The binder covered a patch of gamma-interferon-inducible lysosomal thiol reductase (isoform X3, from Eurytemora carolleeae) where a β-strand ran beside a helical stretch of mixed acidic and hydrophobic residues. Every structure here, and every gain, loss or tie, was calculated rather than measured.

Target sequence: MKQFILFSSFLLVGTSTCSAQDAPVEISVYYESLCPDSVEFIVVELDPVFKLFGDAINVQFKPYGIAETTGEEGSWEFTCQHGPNECYGNMMHACLINLVPEQGDIVPLIDCIMSKSPASIATAELCMGRITNPVDIALVEECILVDGSSLLYIS

Starting minibinder, 72 residues: MRRFRIYIYDDGYVIVQLDDGKRIYYNLRALRDDGEPRLASVLGEALLVRLGSPFLLPTDDPARAEIRWVRR

Structure prediction before any mutation:
Amino acid sequence: MKQFILFSSFLLVGTSTCSAQDAPVEISVYYESLCPDSVEFIVVELDPVFKLFGDAINVQFKPYGIAETTGEEGSWEFTCQHGPNECYGNMMHACLINLVPEQGDIVPLIDCIMSKSPASIATAELCMGRITNPVDIALVEECILVDGSSLLYIS
Amino acid sequence: MRRFRIYIYDDGYVIVQLDDGKRIYYNLRALRDDGEPRLASVLGEALLVRLGSPFLLPTDDPARAEIRWVRR
């Protein structure tokens, strides 16, 4: 960040006690793990914007898109646009989002996974090595089995 | 609070829904000037206010607002 160009008095205006400009812009992204257009948006559109303006943006990933849900709590059934493997990927992403709360970690994590193999637990483990506060992949696997459908439903 | 809901649809279409109900549509495969993501233009005014840079003046077309190089 070129904050030392803040030498200009106009940038120092941002040091006022008025806090109306401190709130990040909230961005909810509704996507599907195996949707090629979701991959393109996250990798080509979202990631560069987050790298440039991350402090001004708060991203909520919604890995459900337009998939259909039937049933009730404890036995949700999901119909995913790109088949059952997409449902698995969407649950995996929901678990990652729940377990990795820092914006500086979750956004690069999802970007890495989407750019490689979006529904692969092995890819999620690989991409964990790229973030500051990784989570043991065993916790993600447990989350998918125990909480995945519930987390996906509420996303 | 400024909130944008972004839905990715088939055939590269992206719908950006604002809090006031306004929708902005674009296509991921449309040509982008100077390599910038179209999302940056869509968010332009909101990002300008959050960054606190009064020198990033919006144009008459908010989708074309210039976002100065405030790189991190």

In the starting model, the binder's first strand paired with the target's through backbone hydrogen bonds to E26, S28 and Y30. Binder loops approached target D37 and E45, while a binder helix lay against target F41, V49 and F53. Each mutant was built from, and compared with, the best design so far, called the reference. All edits name binder positions.

The first mutant was R3Y/I8V/D10R/L51I. R3 had rested on target E26, I8 on target D37 and F41, and L51 on target F53, while D10 hydrogen-bonded to target Q81. Predicted binding was far weaker. The model could not place the binder reliably, so no single edit could be blamed.

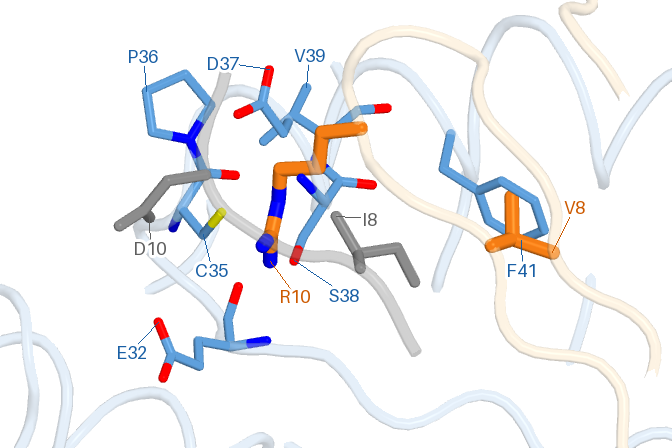
I8V and D10R near target D37 and F41, overlaid on the reference pose, with old side chains gray, new ones orange and target residues blue. Each close-up shows one of several predicted models, with close polar atoms joined by dashes; the text follows the consensus of the predictions, so the two can differ.

In D11M/L28K/L39I/R71H, L28 and L39 had both contacted target F41 and E45, D11 had grazed target D37, and R71 had no lasting partner. The mutant ranked far worse and lacked a dependable pose. A charge at 28 or a differently branched side chain at 39 may have disturbed the cover over target F41.

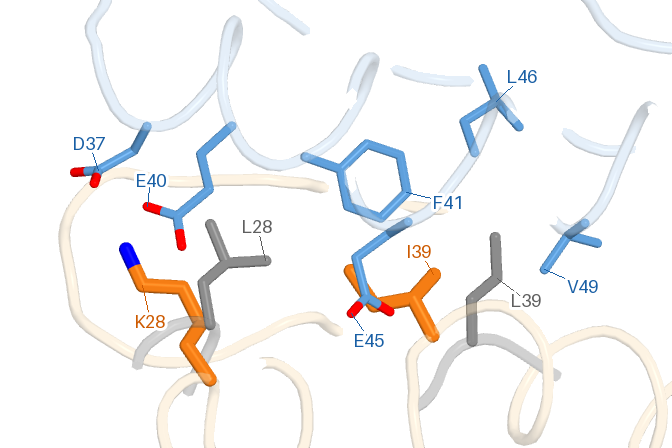
L39I and L28K near target F41 and E45, overlaid on the reference pose.

L28M/A46R changed the same leucine, which also touched target D37, and an alanine just within reach of target V25. The pair was computed to be highly unfavorable. With no trustworthy complex, the cause stayed open.

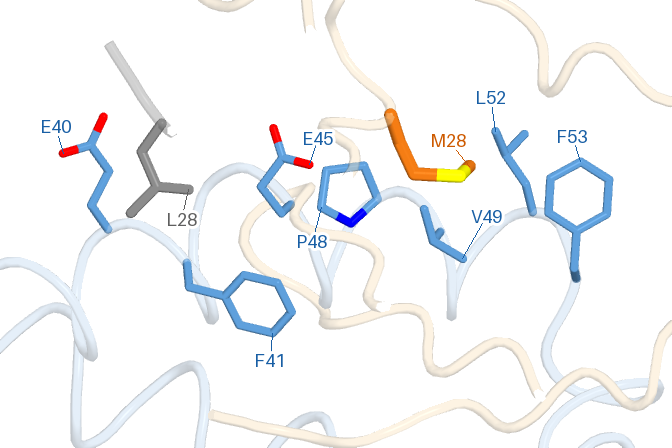
L28M near target E40, F41 and E45, overlaid on the reference pose.

V14Y/F55V replaced a valine lying against target F41 and a phenylalanine with no regular target contact. This mutant was less likely to bind, by the model, and its placement was uncertain. Tyrosine may have been too bulky for the valine's space.

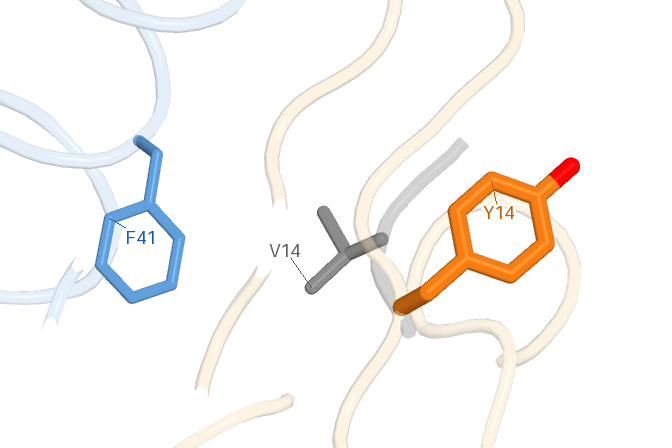
V14Y beside target F41.

Next came I6V/L39D/V70P/R72Q. I6 had lain against target I27 and F41, and L39 against target F41, E45, L46 and V49; the other two made no stable contact. Predicted binding fell sharply, leaving no credible pose. Aspartate at 39, amid hydrophobic residues and beside a glutamate, was a plausible culprit.

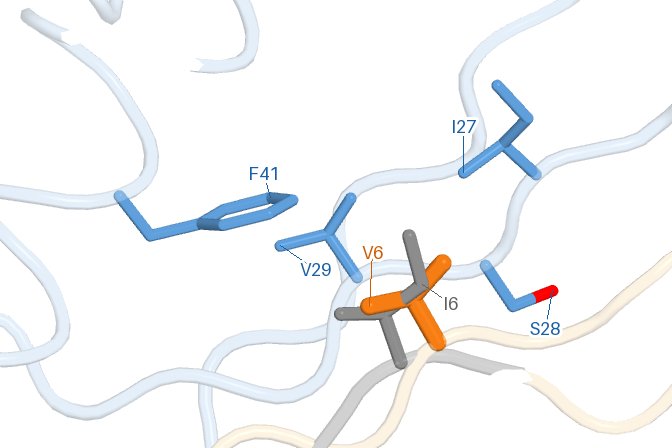
I6V near target I27, V29 and F41.

I6T/D10N/L28Y/R38W altered two residues touching target F41 (I6 and L28), the partner of target Q81 (D10), and R38, whose backbone bonded to target E45. It ranked far worse, without a settled pose. Polar threonine may have been a poor match for the hydrophobic site at 6.

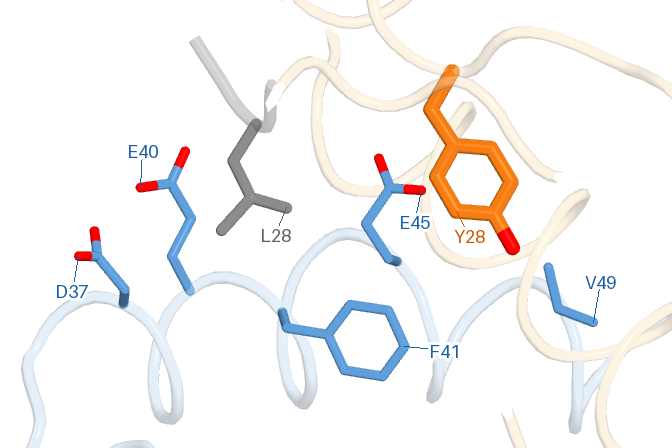
L28Y near target D37, F41 and E45, overlaid on the reference pose.

R3I/D10I/R38F/L39Q changed the residues meeting target E26, Q81, E45 and F41, respectively. By the model, binding became much less likely, and no reliable arrangement emerged. The edits removed charges near polar target residues and put an amide in a greasy site, any of which could have mattered.

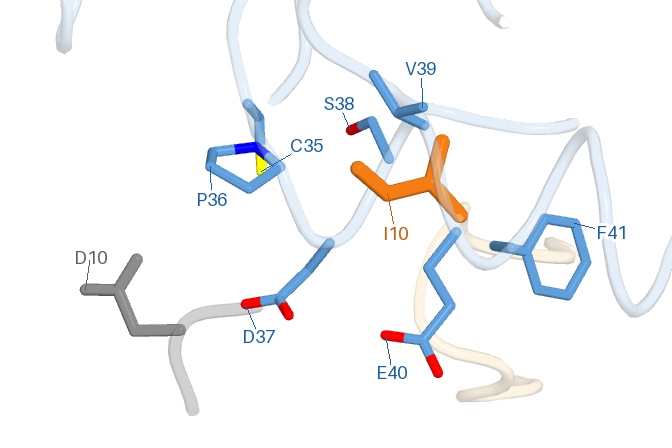
D10I near target C35 and D37, overlaid on the reference pose.

In Y26N/V49Q, the binder's tyrosine had hydrogen-bonded to target E45 and its valine had brushed target Q21. Predicted binding was much weaker, and the pose was unresolved. Asparagine was probably too short to reach the glutamate, though either edit might instead have upset the binder's fold.

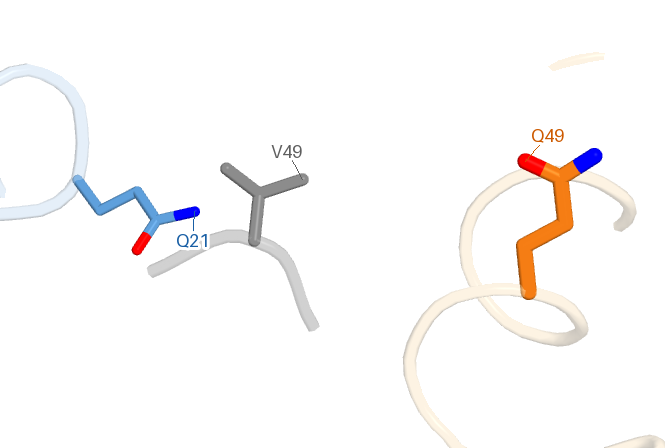
V49Q near target Q21, overlaid on the reference pose.

Y7F removed only the hydroxyl from a ring that leaned on target Y30. It ranked better and became the reference. The ring kept its partner, binder L43 picked up target F53, and binder L47 reached target V25, while binder R50 let go of target D22. The hydroxyl was evidently dispensable, and a more hydrophobic ring may have suited the site.

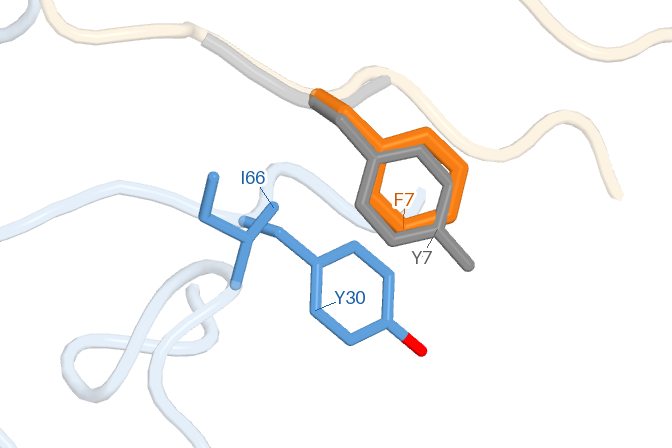
Y7F with target Y30 and I66.

On that background came R3Q/I6L/V14I/E36D. R3 had touched target E26 and bonded to target S28, I6 and V14 had met target F41, and E36 had skimmed target E45. The combination was computed to be very unfavorable, with no convincing pose. These mild-looking swaps may have distorted the fit around target F41.

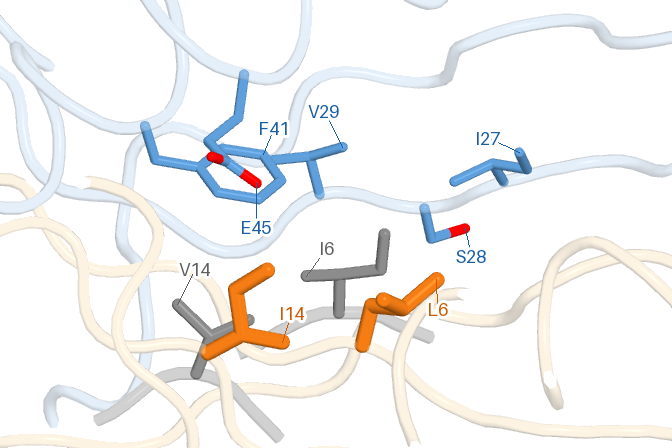
I6L and V14I near target I27 and F41, overlaid on the reference pose.

R29F/R38W replaced one arginine salt-bridged to target D37 and another whose backbone bonded to target E45. The mutant ranked far below the reference and could not be positioned with confidence. Trading two positive charges for aromatic rings probably suited this acidic surface poorly.

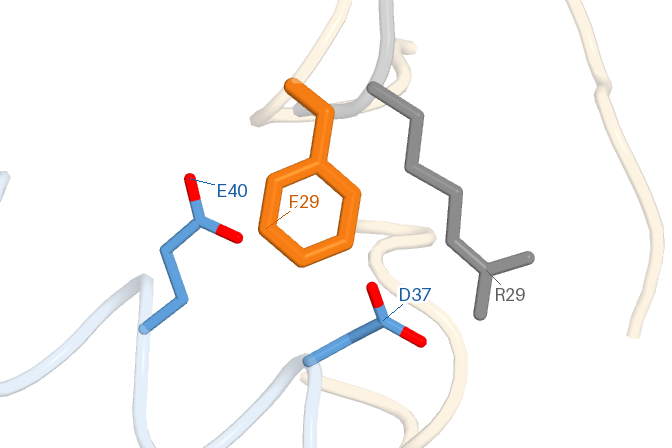
R29F near target D37 and E40, overlaid on the reference pose.

R3E/D10Q changed the arginine at target E26 and S28, and an aspartate that now only grazed target C35, D37 and Q81. Predicted binding was stronger, and both edits were carried forward. E3 kept the arginine's contacts, Q10 hydrogen-bonded to target Q81, and the backbones of binder D11 and G12 bonded to target D37. Removing a negative charge near that aspartate may have helped, although neither edit was tested alone.

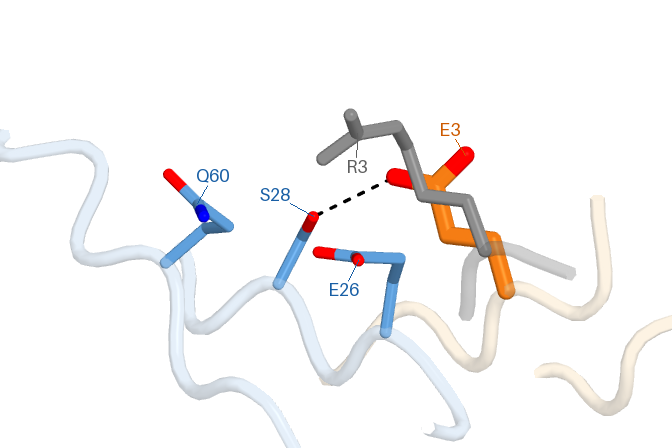
R3E with target E26, S28 and Q60.

In F4I/P37V/G44A/L47V, F4 had rested on target V25, P37 on target E45 and P48, and L47 on target V25, F53 and I57; G44 had hardly reached target F53. This mutant was more likely to bind, by the model, and became the reference.

The binder shifted. I4 preserved the strand pairing, A44 and V47 both met target F53, and V37 had no lasting target contact. Binder I6 gained target V29 and the backbone of binder A40 bonded to target E45, while binder Y26 lost its bond to that glutamate. Smaller side chains at 4 and 47, with helix-favoring alanine at 44, may together have seated the helix better.

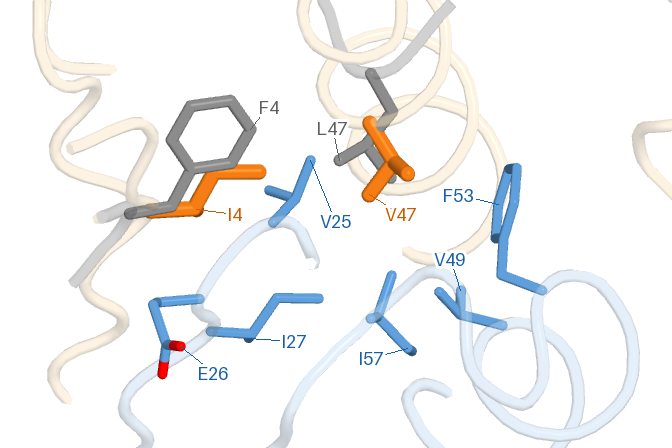
F4I and L47V among target V25, I27, F53 and I57.

F7I/L28F/R64A/R68Y followed. Binder F7 had contacted target Y30, L28 target D37 and E45, and R64 the target's own F7, while R68 had brushed target L52. It ranked worse. I7 still touched target Y30 and F28 met target D37, E40 and F41, but A64 and Y68 held nothing steadily, and binder I6 lost target V29. Losing the flat ring at 7 was one possible cost.

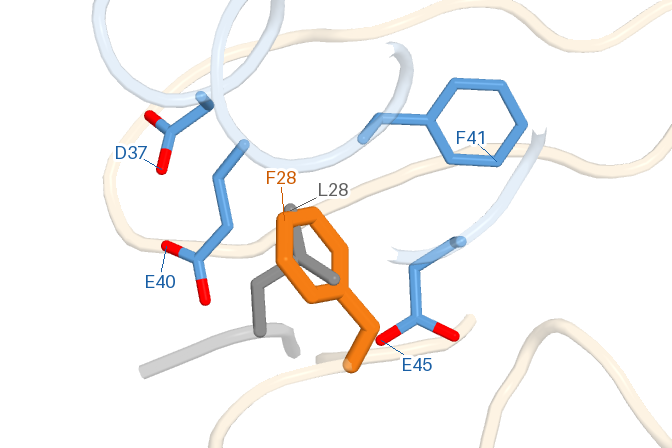
L28F with target D37, E40, F41 and E45.

A44M lengthened a side chain that had touched target F53. Predicted binding was essentially unchanged, so the reference kept alanine. Methionine spread across target P48, V49, L52 and F53 as the binder moved. The site apparently had room, but filling it brought no net gain.

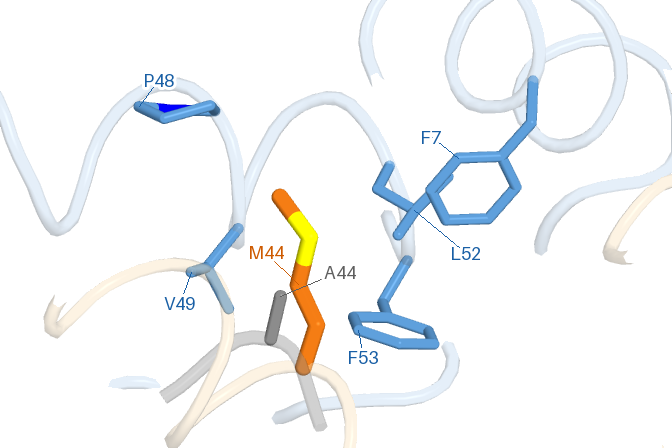
A44M with target P48, V49, L52 and F53.

In R2F/I4V/V49I/A65D, R2 had bonded to the backbone of target A23, and both R2 and I4 had touched target V25; the other two had no regular target partner. The set was computed to be unfavorable. F2 reached target Q21 but lost the A23 bond, and V4 traded target V25 for I27. The binder shifted, giving up its I6 contact with target V29 and its A40 bond to target E45, losses that may have outweighed new bonds from binder Y26 and R32 to that glutamate.

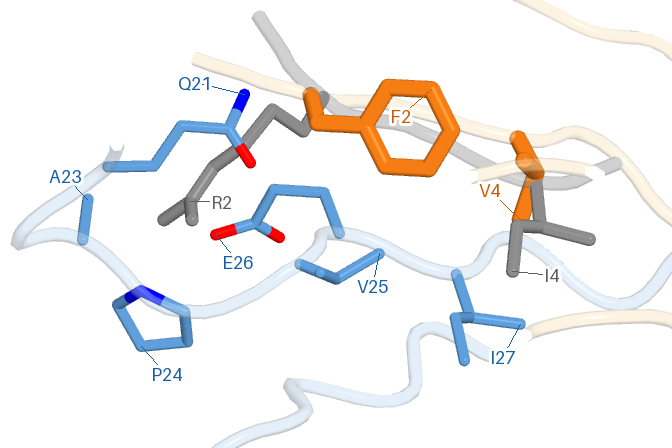
R2F and I4V near target A23, V25 and I27.

I6V/L43F changed two residues that shared target F41, with I6 also touching target I27 and V29. Predicted binding was weaker. V6 lost those two strand residues, while F43 spanned target I27, F41, E45, L46 and V49. The pose moved and binder L39 left target F41 and E45, suggesting that the ring displaced its neighbor.

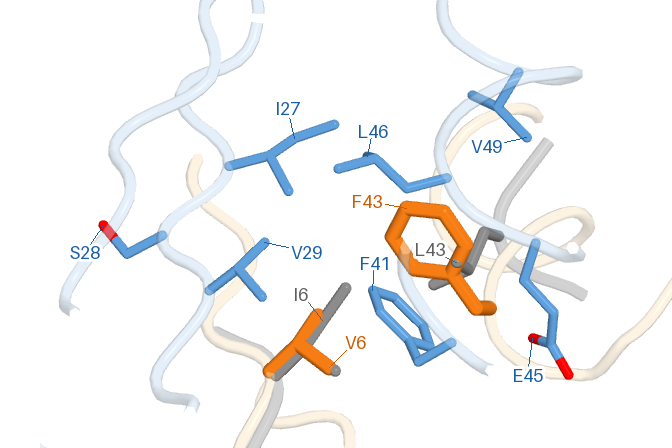
I6V and L43F among target I27, V29, F41 and L46.

Q10S/L43F combined the same change at the leucine on target F41 with one at a glutamine by now only loosely near target D37 and Q81. It ranked far worse. S10 merely grazed target D37, and F43 made the same broad contacts. Binder L39 again lost target F41 and binder A40 lost its bond to target E45, which hinted at crowding by the ring.

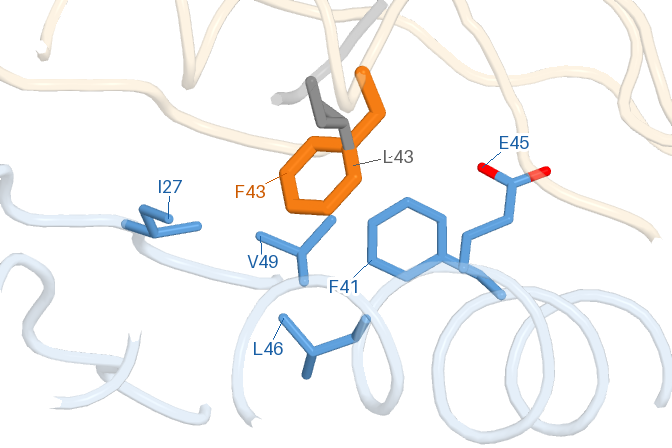
L43F with target I27, F41, E45, L46 and V49.

L43F was also tried alone, replacing the leucine against target F41. By the model, it was far less likely to bind. The ring again touched more of the target, but the binder shifted, L39 came off target F41 and E45, and A40 lost its bond. This edit was thus enough to cause the drop, probably by wedging the helix out of position. Its milder cost alongside I6V suggested that valine left it some room.

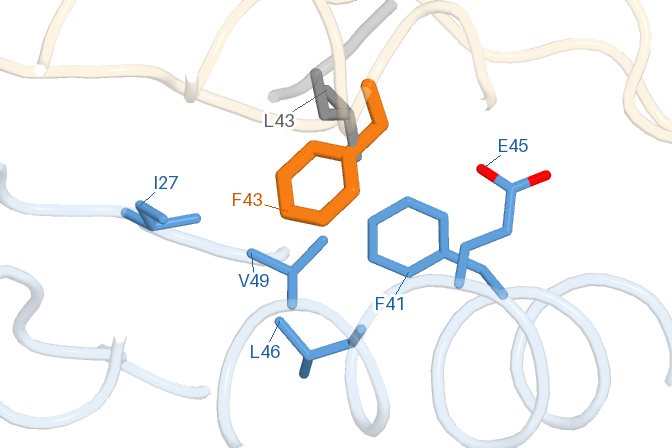
L43F as a single edit, with target I27, F41, E45, L46 and V49.

The best design overall carried R3E/F4I/Y7F/D10Q/P37V/G44A/L47V. It ranked far better than the start, and its interface was modelled with confidence.

Final sequence: MREIRIFIYQDGYVIVQLDDGKRIYYNLRALRDDGEVRLASVLAEAVLVRLGSPFLLPTDDPARAEIRWVRR

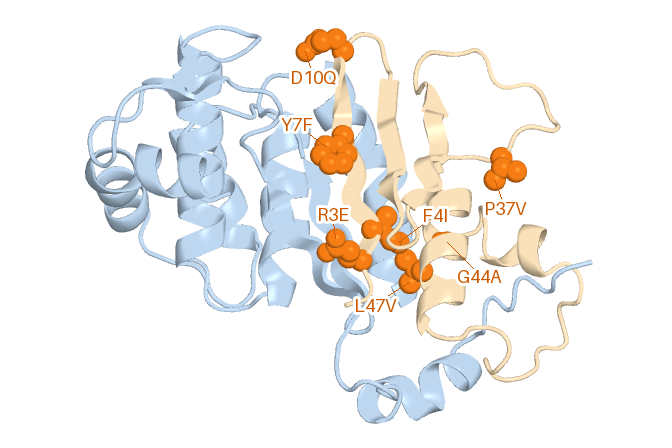
The final complex, with the target pale blue, the binder pale orange and side chains that differ from the start as orange spheres.

The predictions favored a binder strand paired with target E26, S28 and Y30, carrying isoleucines at 4, 6 and 8 over the hydrophobic surface from target V25 to F41, and phenylalanine at 7 against target Y30. They favored leucines at binder 39 and 43 on target F41, and aliphatic side chains at 44, 47, 48 and 51 around target F53, where 44 accepted alanine or methionine. Target D37 and E45 were met by backbone hydrogen bonds from binder 11, 12 and 40 and a salt bridge from binder R38, with neutral glutamine at 10.

The clearest thing to avoid was phenylalanine at binder 43, whose extra contacts came with weaker predicted binding. Mutants that replaced binder I6, L28, L39 or R38 also all ranked worse, though each carried other edits, so those warnings were less certain.